User: What is the starting design, and how does it sit on its target?

Advisor: It is a 90-residue helical minibinder against a DUF4326 domain-containing protein from Pteriomorphia.

Target: MAHCAPTEDNVKQIQADNEDNVKKETSTIRTQTERPRPTRVISVKKQSLNQKGYKDLQHWLTDQNNIYIGRGMTHYVPGAVGSKWKNPFQAKKYGRDKCIDMYREYIMTDTKLYDGKTLLDSIEELRSKTLGCWCNPEPCHGDVLVQMLMRSKKS

Starting binder: QFSKVNVSEEDRKIYLEELEDMEEWLYEGGLDESIYYAMLKLLREIVEKNGGGKEVLLAMIEILESMLEKNDENIDILLAIIYMMKDMLQ

Co-folded model of the target and the binder:
């Protein structure tokens, strides 16, 4: 009975516990649908993945929230299957800024179907995911995807 | 004979495409230990299949191995090796 010894640690533990982890209960307090994790871009360079606790790209991809958005290079990097989200415009040819601008128009207008949907119609599959590319932290096509998802937030 | 790689036409096309991909990888900011291993893997395969002289290819391998050991991140040297390999393959 007198075993309930609330301390400052107890309060901080609850707050410091990521809301998602503590939250058997909190899954209902805030709206579950109105607090998605923001979609973000990270680097898939091996050093960057190692700093996040992942052995390599294949290990990083075992989490279904992690999506590779780069060009196919499985011959060199196991798991780097070419993504439908890759930027088809080369930085070597157009420069970084222009290939990103071209990618924005491409995503918005391309009519090719992937599993029956255009890329634009598919973009919600990226919501709350972590997107992996080689370019980060330099600007890249992943930033375009994040920006598009921010603009399509529910009202 | 002079520094030219002697491989099949199919292999030549594949290797040139791989070098183009590696170059773009560097331009996208992909300087990572993975590209060293990729370049070494390609060079070693070419050395194995090349019917001609191997001295330049082996020197490139030694340079890349030294850079990897020293954690030398000089992208200009990597691009220079890629350009030389393309020239040797055409």
């Amino acid at each position: 009975m007198a075993h309930c010894a609330p301390t400052e640690d107890n309060v901080k533990q609850i707050q410091a516990d990521n809301e998602d982890n503590v939250k058997k209960e909190t899954s209902t307090i805030r709206t579950q649908t109105e607090r998605p994790r923001p979609t973000r871009v990270i680097s898939v360079k091996k050093q960057s993945l190692n700093q996040k606790g992942y052995k390599d790209l294949q290990h990083w991809l075992t989490d279904q929230n992690n999506i590779y958005i780069g060009r196919g290079m499985t011959h060199y990097v196991p798991g780097a299957v070419g993504s439908k989200w890759k930027n088809p415009f080369q930085a070597k040819k157009y420069g970084r800024d222009k290939c990103i601008d071209m990618y924005r128009e491409y995503i918005m207008t391309d009519t090719k179907l992937y599993d029956g949907k255009t890329l634009l119609d598919s973009i919600e599959e990226l919501r709350s995911k972590t997107l992996g590319c080689w370019c980060n932290p330099e600007p890249c096509h992943g930033d375009v995807l994040v920006q598009m998802l921010m603009r399509s937030k529910k009202s | 004979q002079f520094s030219k790689v002697n491989v099949s036409e199919e292999d030549r096309k594949i290797y040139l495409e791989e070098l183009e991909d590696m170059e773009e990888w560097l331009y996208e900011g992909g300087l990572d230990e993975s590209i060293y291993y990729a370049m070494l893997k390609l060079l070693r395969e070419i050395v194995e299949k090349n019917g001609g002289g191997k001295e330049v290819l082996l020197a490139m391998i030694e340079i890349l191995e030294s850079m990897l050991e020293k954690n030398d991140e000089n992208i200009d040297i990597l691009l220079a090796i890629i350009y030389m390999m393309k020239d040797m393959l055409q």

All structures and binding changes here are computed predictions, not measurements.

The binder's first helix supplies most of the interface. Its Trp25 nestles among target Met73, Tyr76, Val77 and Trp134, while its Glu20, Glu23 and Glu28 form salt bridges with target Lys92 or Arg71. The following loop and second helix reach target Lys45 and Lys46. Each step is compared with the parent, the best design so far.

User: What does the first step, E28M with A38V, do?

Advisor: It brings a large predicted loss, with no reliable placement of the binder. In the parent, Glu28 pairs with target Arg71 and Ala38 rests against target Tyr76. Methionine cannot form that salt bridge and valine adds bulk, so either could contribute.

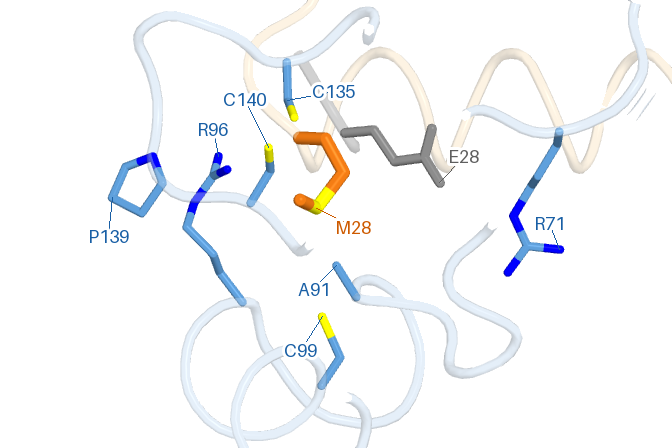
E28M near target Arg71, Arg96 and Cys135, with the old side chain gray, the new one orange and target residues blue. Throughout, dashed lines are the polar contacts of just the one model drawn; a bond that most other predictions lack is treated as absent in the text.

User: And E24Y, G29I and D32Y?

Advisor: This variant ranks far lower, and its position is uncertain. The parent's Glu24 hydrogen-bonds to the backbone of target Ala91 and Lys92, Gly29's backbone bonds to target Lys45, and Asp32 bonds to the backbone of target Lys46. Bulky replacements may disrupt these close polar contacts.

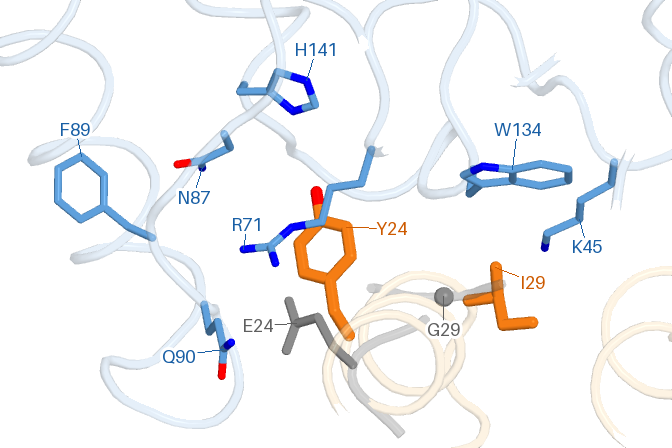
E24Y and G29I with target Lys45, Arg71, Gln90 and Trp134.

User: What about W25I, G29Q and S34M?

Advisor: The binder is predicted to bind much more weakly, without a dependable pose. Isoleucine probably cannot fill Trp25's broad hydrophobic niche. But Gly29 also acquires a side chain beside target Lys45, and Ser34, which grazes target Val77, grows, so the cause is unresolved.

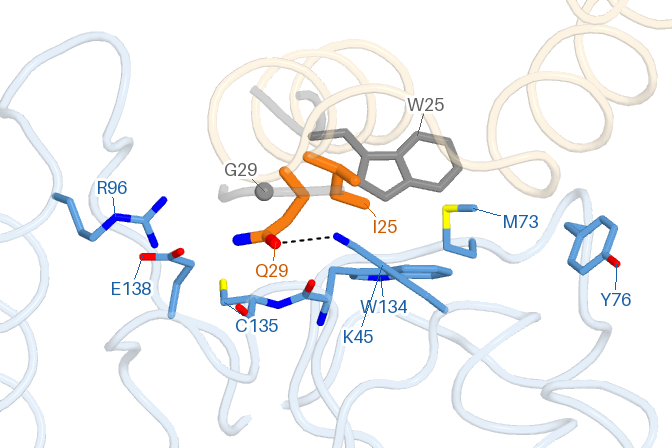
G29Q and W25I with target Lys45, Met73, Tyr76 and Trp134.

User: How does A38V fare alone?

Advisor: It is computed to be unfavorable. Valine touches target Tyr76 as alanine does, but the binder's Glu24 loses contact with target Arg71. The branched side chain may nudge the binder out of place.

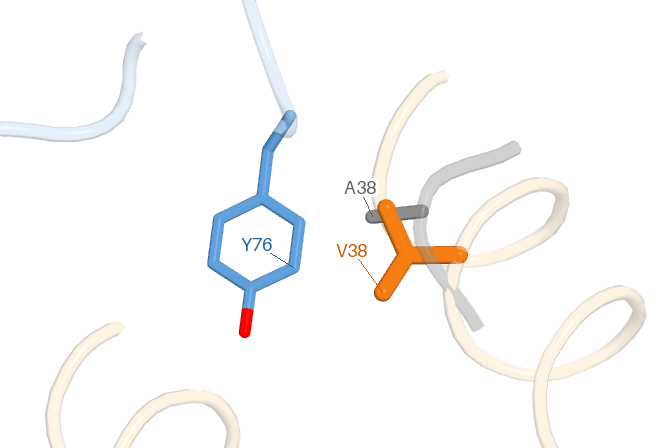
A38V beside target Tyr76.

User: What happens with E18R?

Advisor: Predicted binding is about unchanged, so the parent stays. Arg18 keeps Glu18's contact with target Tyr76 and adds a hydrogen bond involving backbone, while the binder's Glu28 gains one with target Arg96. These additions bring no clear benefit.

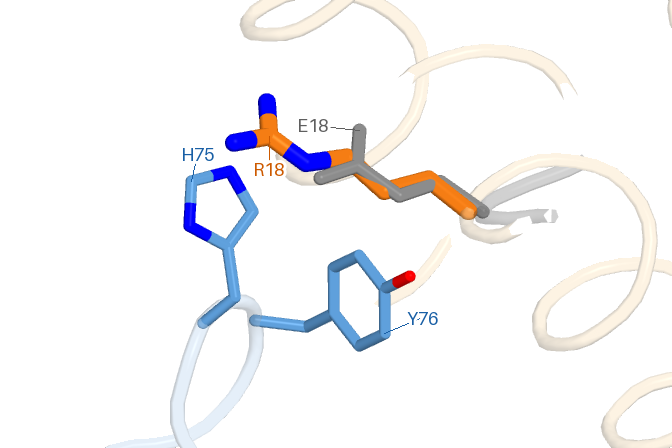
E18R beside target His75 and Tyr76.

User: And M22K with E24D?

Advisor: The pair ranks lower. Lys22 still lies against target Tyr76 and adds a backbone hydrogen bond. Asp24 forms a salt bridge with target Lys92, but gives up Glu24's backbone bonds and its contacts with target Arg71 and Gln90, perhaps because it is shorter. The binder's Asp32 also leaves target Trp134.

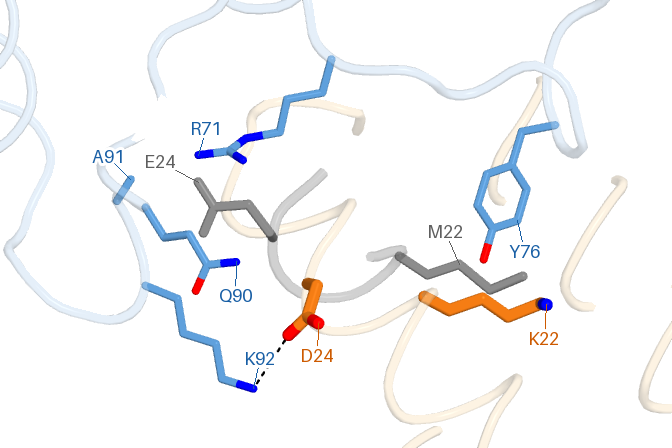
E24D and M22K with target Arg71, Tyr76, Gln90, Ala91 and Lys92.

User: What does D32N do?

Advisor: It causes a large predicted loss and leaves the pose in doubt. Asp32 sits against target Lys45 and Trp134 and bonds to the backbone of Lys46. Asparagine is nearly the same size but neutral, which suggests that negative charge matters beside these lysines.

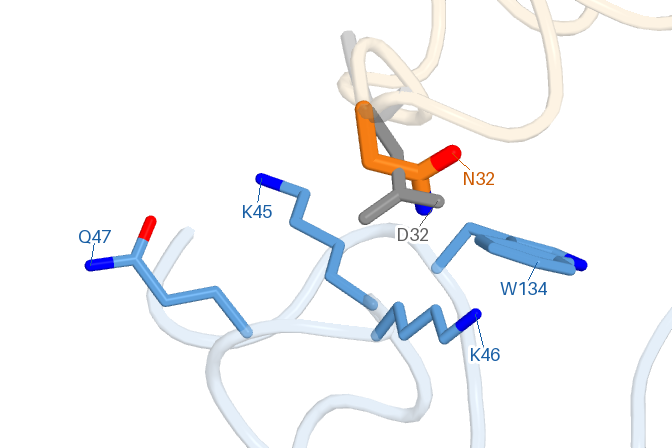
D32N laid onto the parent's pose, near target Lys45, Lys46 and Trp134.

User: How about M22L?

Advisor: It is predicted to bind more tightly and becomes the parent. Leucine keeps methionine's contact with target Tyr76, and the binder's Asp21 gains a salt bridge with target Arg71. The less flexible side chain may seat the helix better.

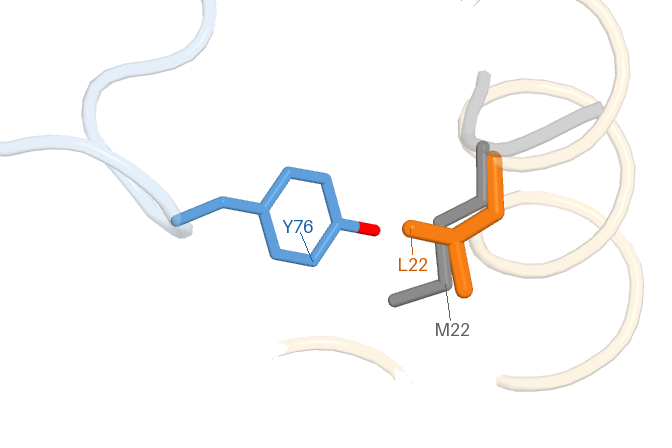
M22L beside target Tyr76.

User: What follows from Y27R and E33D?

Advisor: A predicted loss. Tyr27 lies against target Ala91 and Lys92, with a backbone hydrogen bond to Arg96, whereas Arg27 keeps only the Lys92 contact and brings positive charge to a positive patch. The shorter Asp33 loses Glu33's salt bridge with target Lys46. The binder's Glu28 gains a bond to Arg96, but its Asp32 leaves target Trp134.

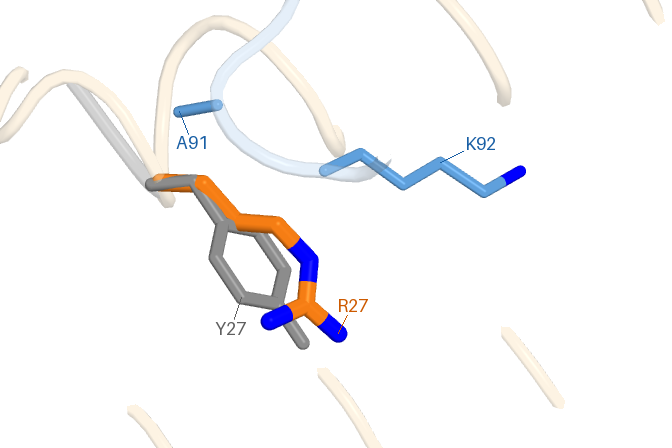
Y27R beside target Ala91 and Lys92.

User: And E20M, E24L and E28K?

Advisor: Together they rank far lower, with no trustworthy pose. They remove Glu20's salt bridge with target Lys92, Glu24's backbone bonds and Glu28's pairing with target Arg71. The new lysine may also repel that arginine.

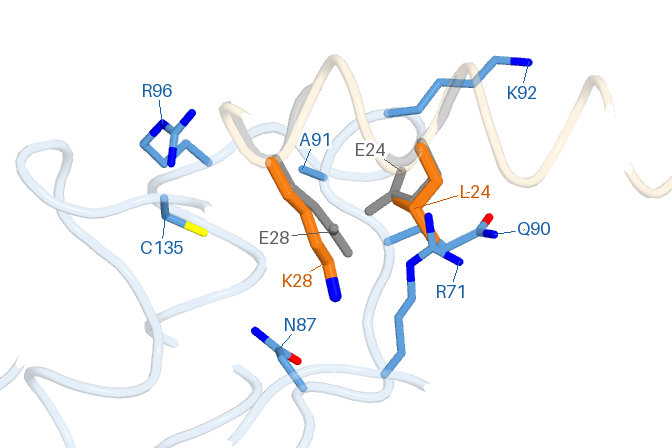
E28K and E24L laid onto the parent's pose, near target Arg71, Gln90, Lys92 and Arg96.

User: What about E18R, D32E and K86M?

Advisor: The combination is computed to be unfavorable. Arg18 makes fuller contact with target His75 and Tyr76, and Met86 removes a positive charge near target Lys92. However, Glu32 loses target Trp134 while keeping Lys45 and Lys46, and the binder's Glu20 and Glu33 lose their salt bridges. The longer acid may displace the loop, though it is not tested alone.

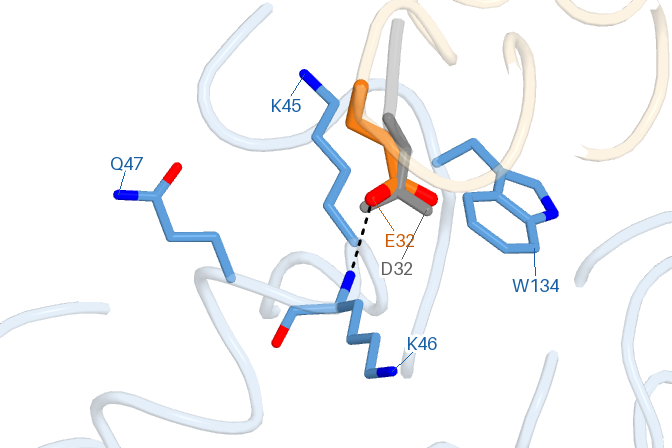
D32E with target Lys45, Lys46, Gln47 and Trp134.

User: How do L19A, S34N and L78A fare?

Advisor: They give a predicted gain, and all three are carried forward. Asn34 sits against target Val77, which serine only brushes. Positions 19 and 78 make no lasting target contact before or after. The binder's Glu28 gains a backbone bond with target Arg96, while its Asp32 leaves target Trp134. Asn34 is the visible candidate, but the credit cannot be assigned.

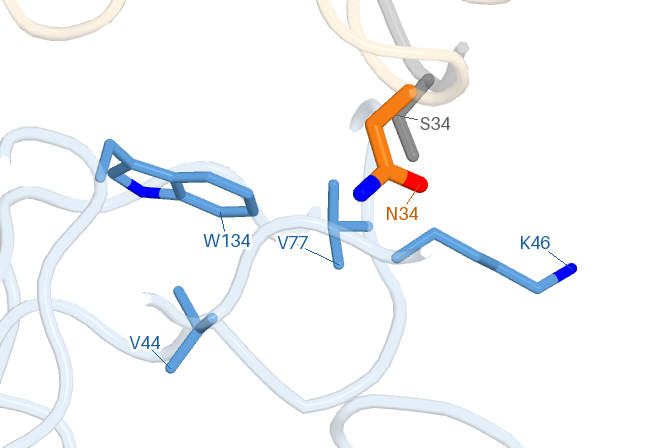
S34N with target Val44, Lys46, Val77 and Trp134.

User: And L22M with D32E?

Advisor: This variant is predicted to bind much more weakly. Met22 still touches target Tyr76, and Glu32 keeps aspartate's contacts while adding target Trp134. Yet the pose shifts, separating the binder's Glu24 from target Arg71 and breaking its Glu28's bond with target Arg96. Undoing the favorable leucine and lengthening the acid could both contribute.

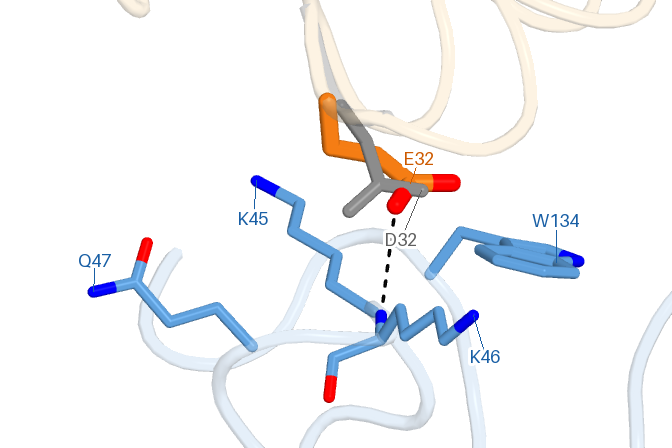
D32E near target Lys45, Lys46 and Trp134.

User: What do A38G and Y83R do?

Advisor: They rank higher and join the parent. Gly38 only skims target Tyr76, where alanine rests against it, and neither residue at 83 holds a target contact. Given valine's result, extra room near Tyr76 may help, though an indirect effect of Arg83 remains possible.

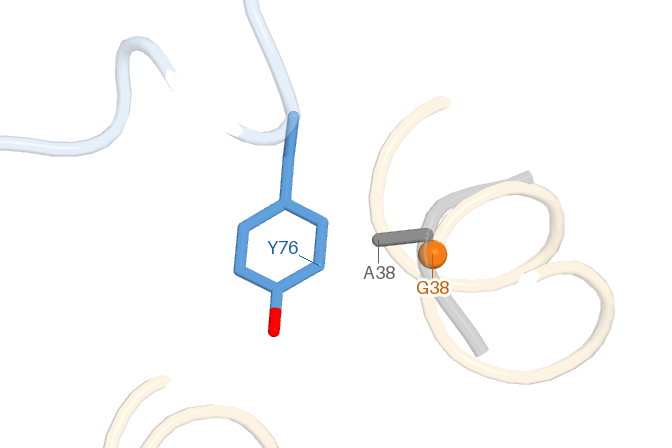
A38G beside target Tyr76.

User: What about E24R?

Advisor: The predicted loss is large. Arg24 still touches target Arg71 and Gln90, but loses glutamate's bonds to the Ala91 and Lys92 backbone and puts like charges together at Arg71. The binder's Tyr27 also leaves Ala91, and its Glu28 loses target Arg96. This site appears to need a hydrogen-bond acceptor of glutamate's length.

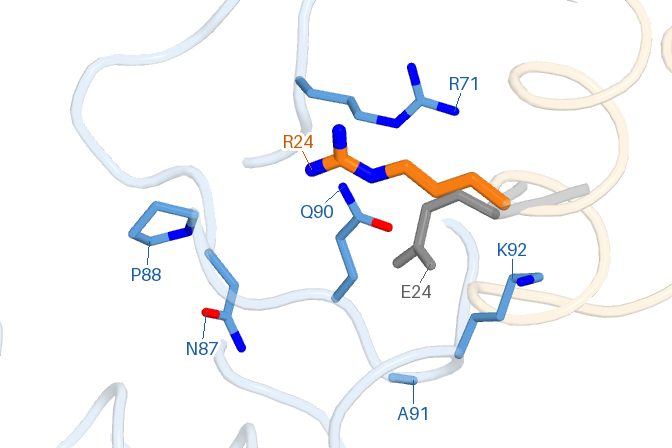
E24R with target Arg71, Gln90, Ala91 and Lys92.

User: And E23R with E28D?

Advisor: They are computed to be strongly unfavorable, and the binder's placement is unclear. The parent's Glu23 pairs with target Lys92 and its Glu28 with target Arg71. Reversing the first charge could cause repulsion, and shortening the second acid could put its partner out of reach.

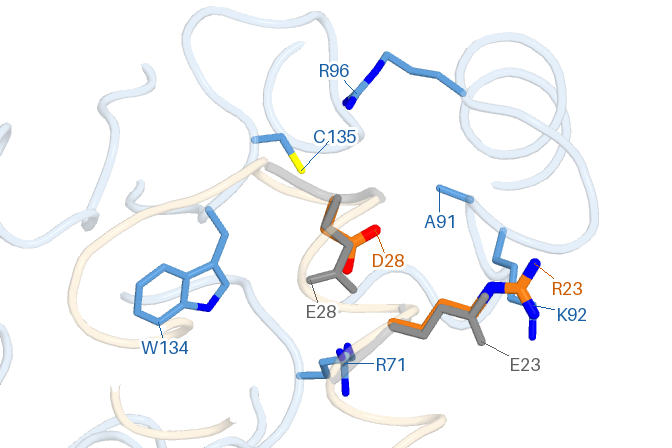
E28D and E23R laid onto the parent's pose, near target Arg71, Lys92 and Arg96.

User: What happens with E24I and D32L?

Advisor: The variant ranks far lower, again without a credible pose. Neither hydrophobic side chain can accept hydrogen bonds, as Glu24 does from the target's Ala91 and Lys92 backbone and Asp32 from its Lys46 backbone. Both also remove negative charge facing a positive surface.

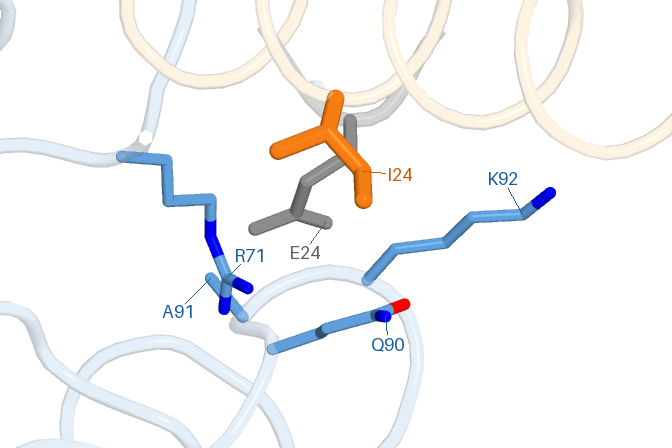
E24I with target Arg71, Gln90, Ala91 and Lys92.

User: How does E18R fare on the current parent?

Advisor: It is predicted to bind more tightly and is kept. Glu18 hardly reaches target His75 and Tyr76, whereas Arg18 lies against His75, hydrogen-bonds to it and makes a backbone bond with Tyr76. The binder's Glu45 also bonds to His75, its Asp21 meets target Met73, and its Asn34 trades target Val77 for the Lys46 backbone, although Glu33 loses its salt bridge. The same change is neutral on the starting design, so its value seems to depend on the intervening changes.

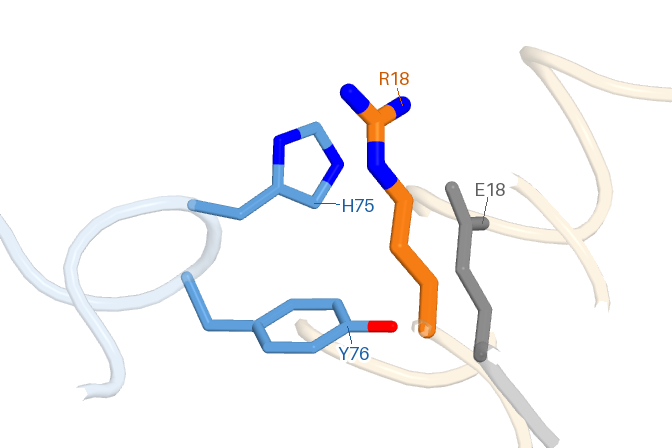
E18R with target His75 and Tyr76.

User: Which design is best overall?

Advisor: This last one, carrying E18R, L19A, M22L, S34N, A38G, L78A and Y83R. It ranks far higher than the start, and its predicted interface is confident.

Final binder: QFSKVNVSEEDRKIYLERAEDLEEWLYEGGLDENIYYGMLKLLREIVEKNGGGKEVLLAMIEILESMLEKNDENIDIALAIIRMMKDMLQ

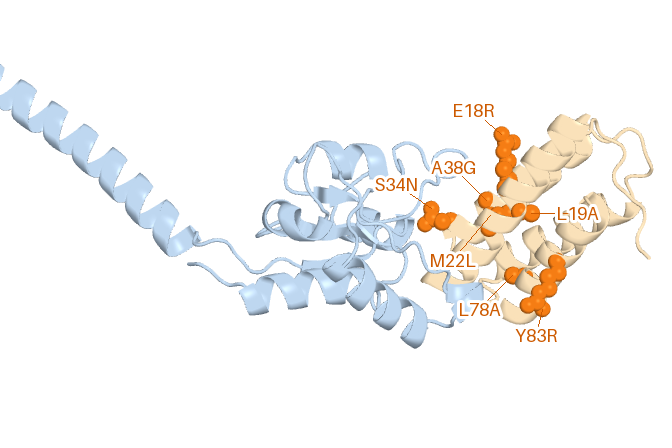
The final complex, with the target pale blue, the binder pale orange and side chains that differ from the start as orange spheres.

User: What does this target want from a binder?

Advisor: The predictions favor an acidic face toward target Arg71, Lys92, Lys45 and Lys46. Single changes support binder Glu24 and Asp32 most directly, and every variant that replaces either ranks lower, even when the charge is kept. Binder Glu20, Asp21, Glu23 and Glu28 add salt bridges, Trp25 fills the hydrophobic niche, Tyr27 covers target Ala91 and Lys92, and Gly29 lies close to target Lys45, though none of these is tested alone.

Around target His75 and Tyr76, the predictions favor leucine at binder position 22, a very small residue at 38 and, in the right background, arginine at 18. Asn34 and Gly38 each have support only as part of a group of changes. The things to avoid are positive or hydrophobic replacements for the central acids, changes in the length of those acids, and added bulk at 38.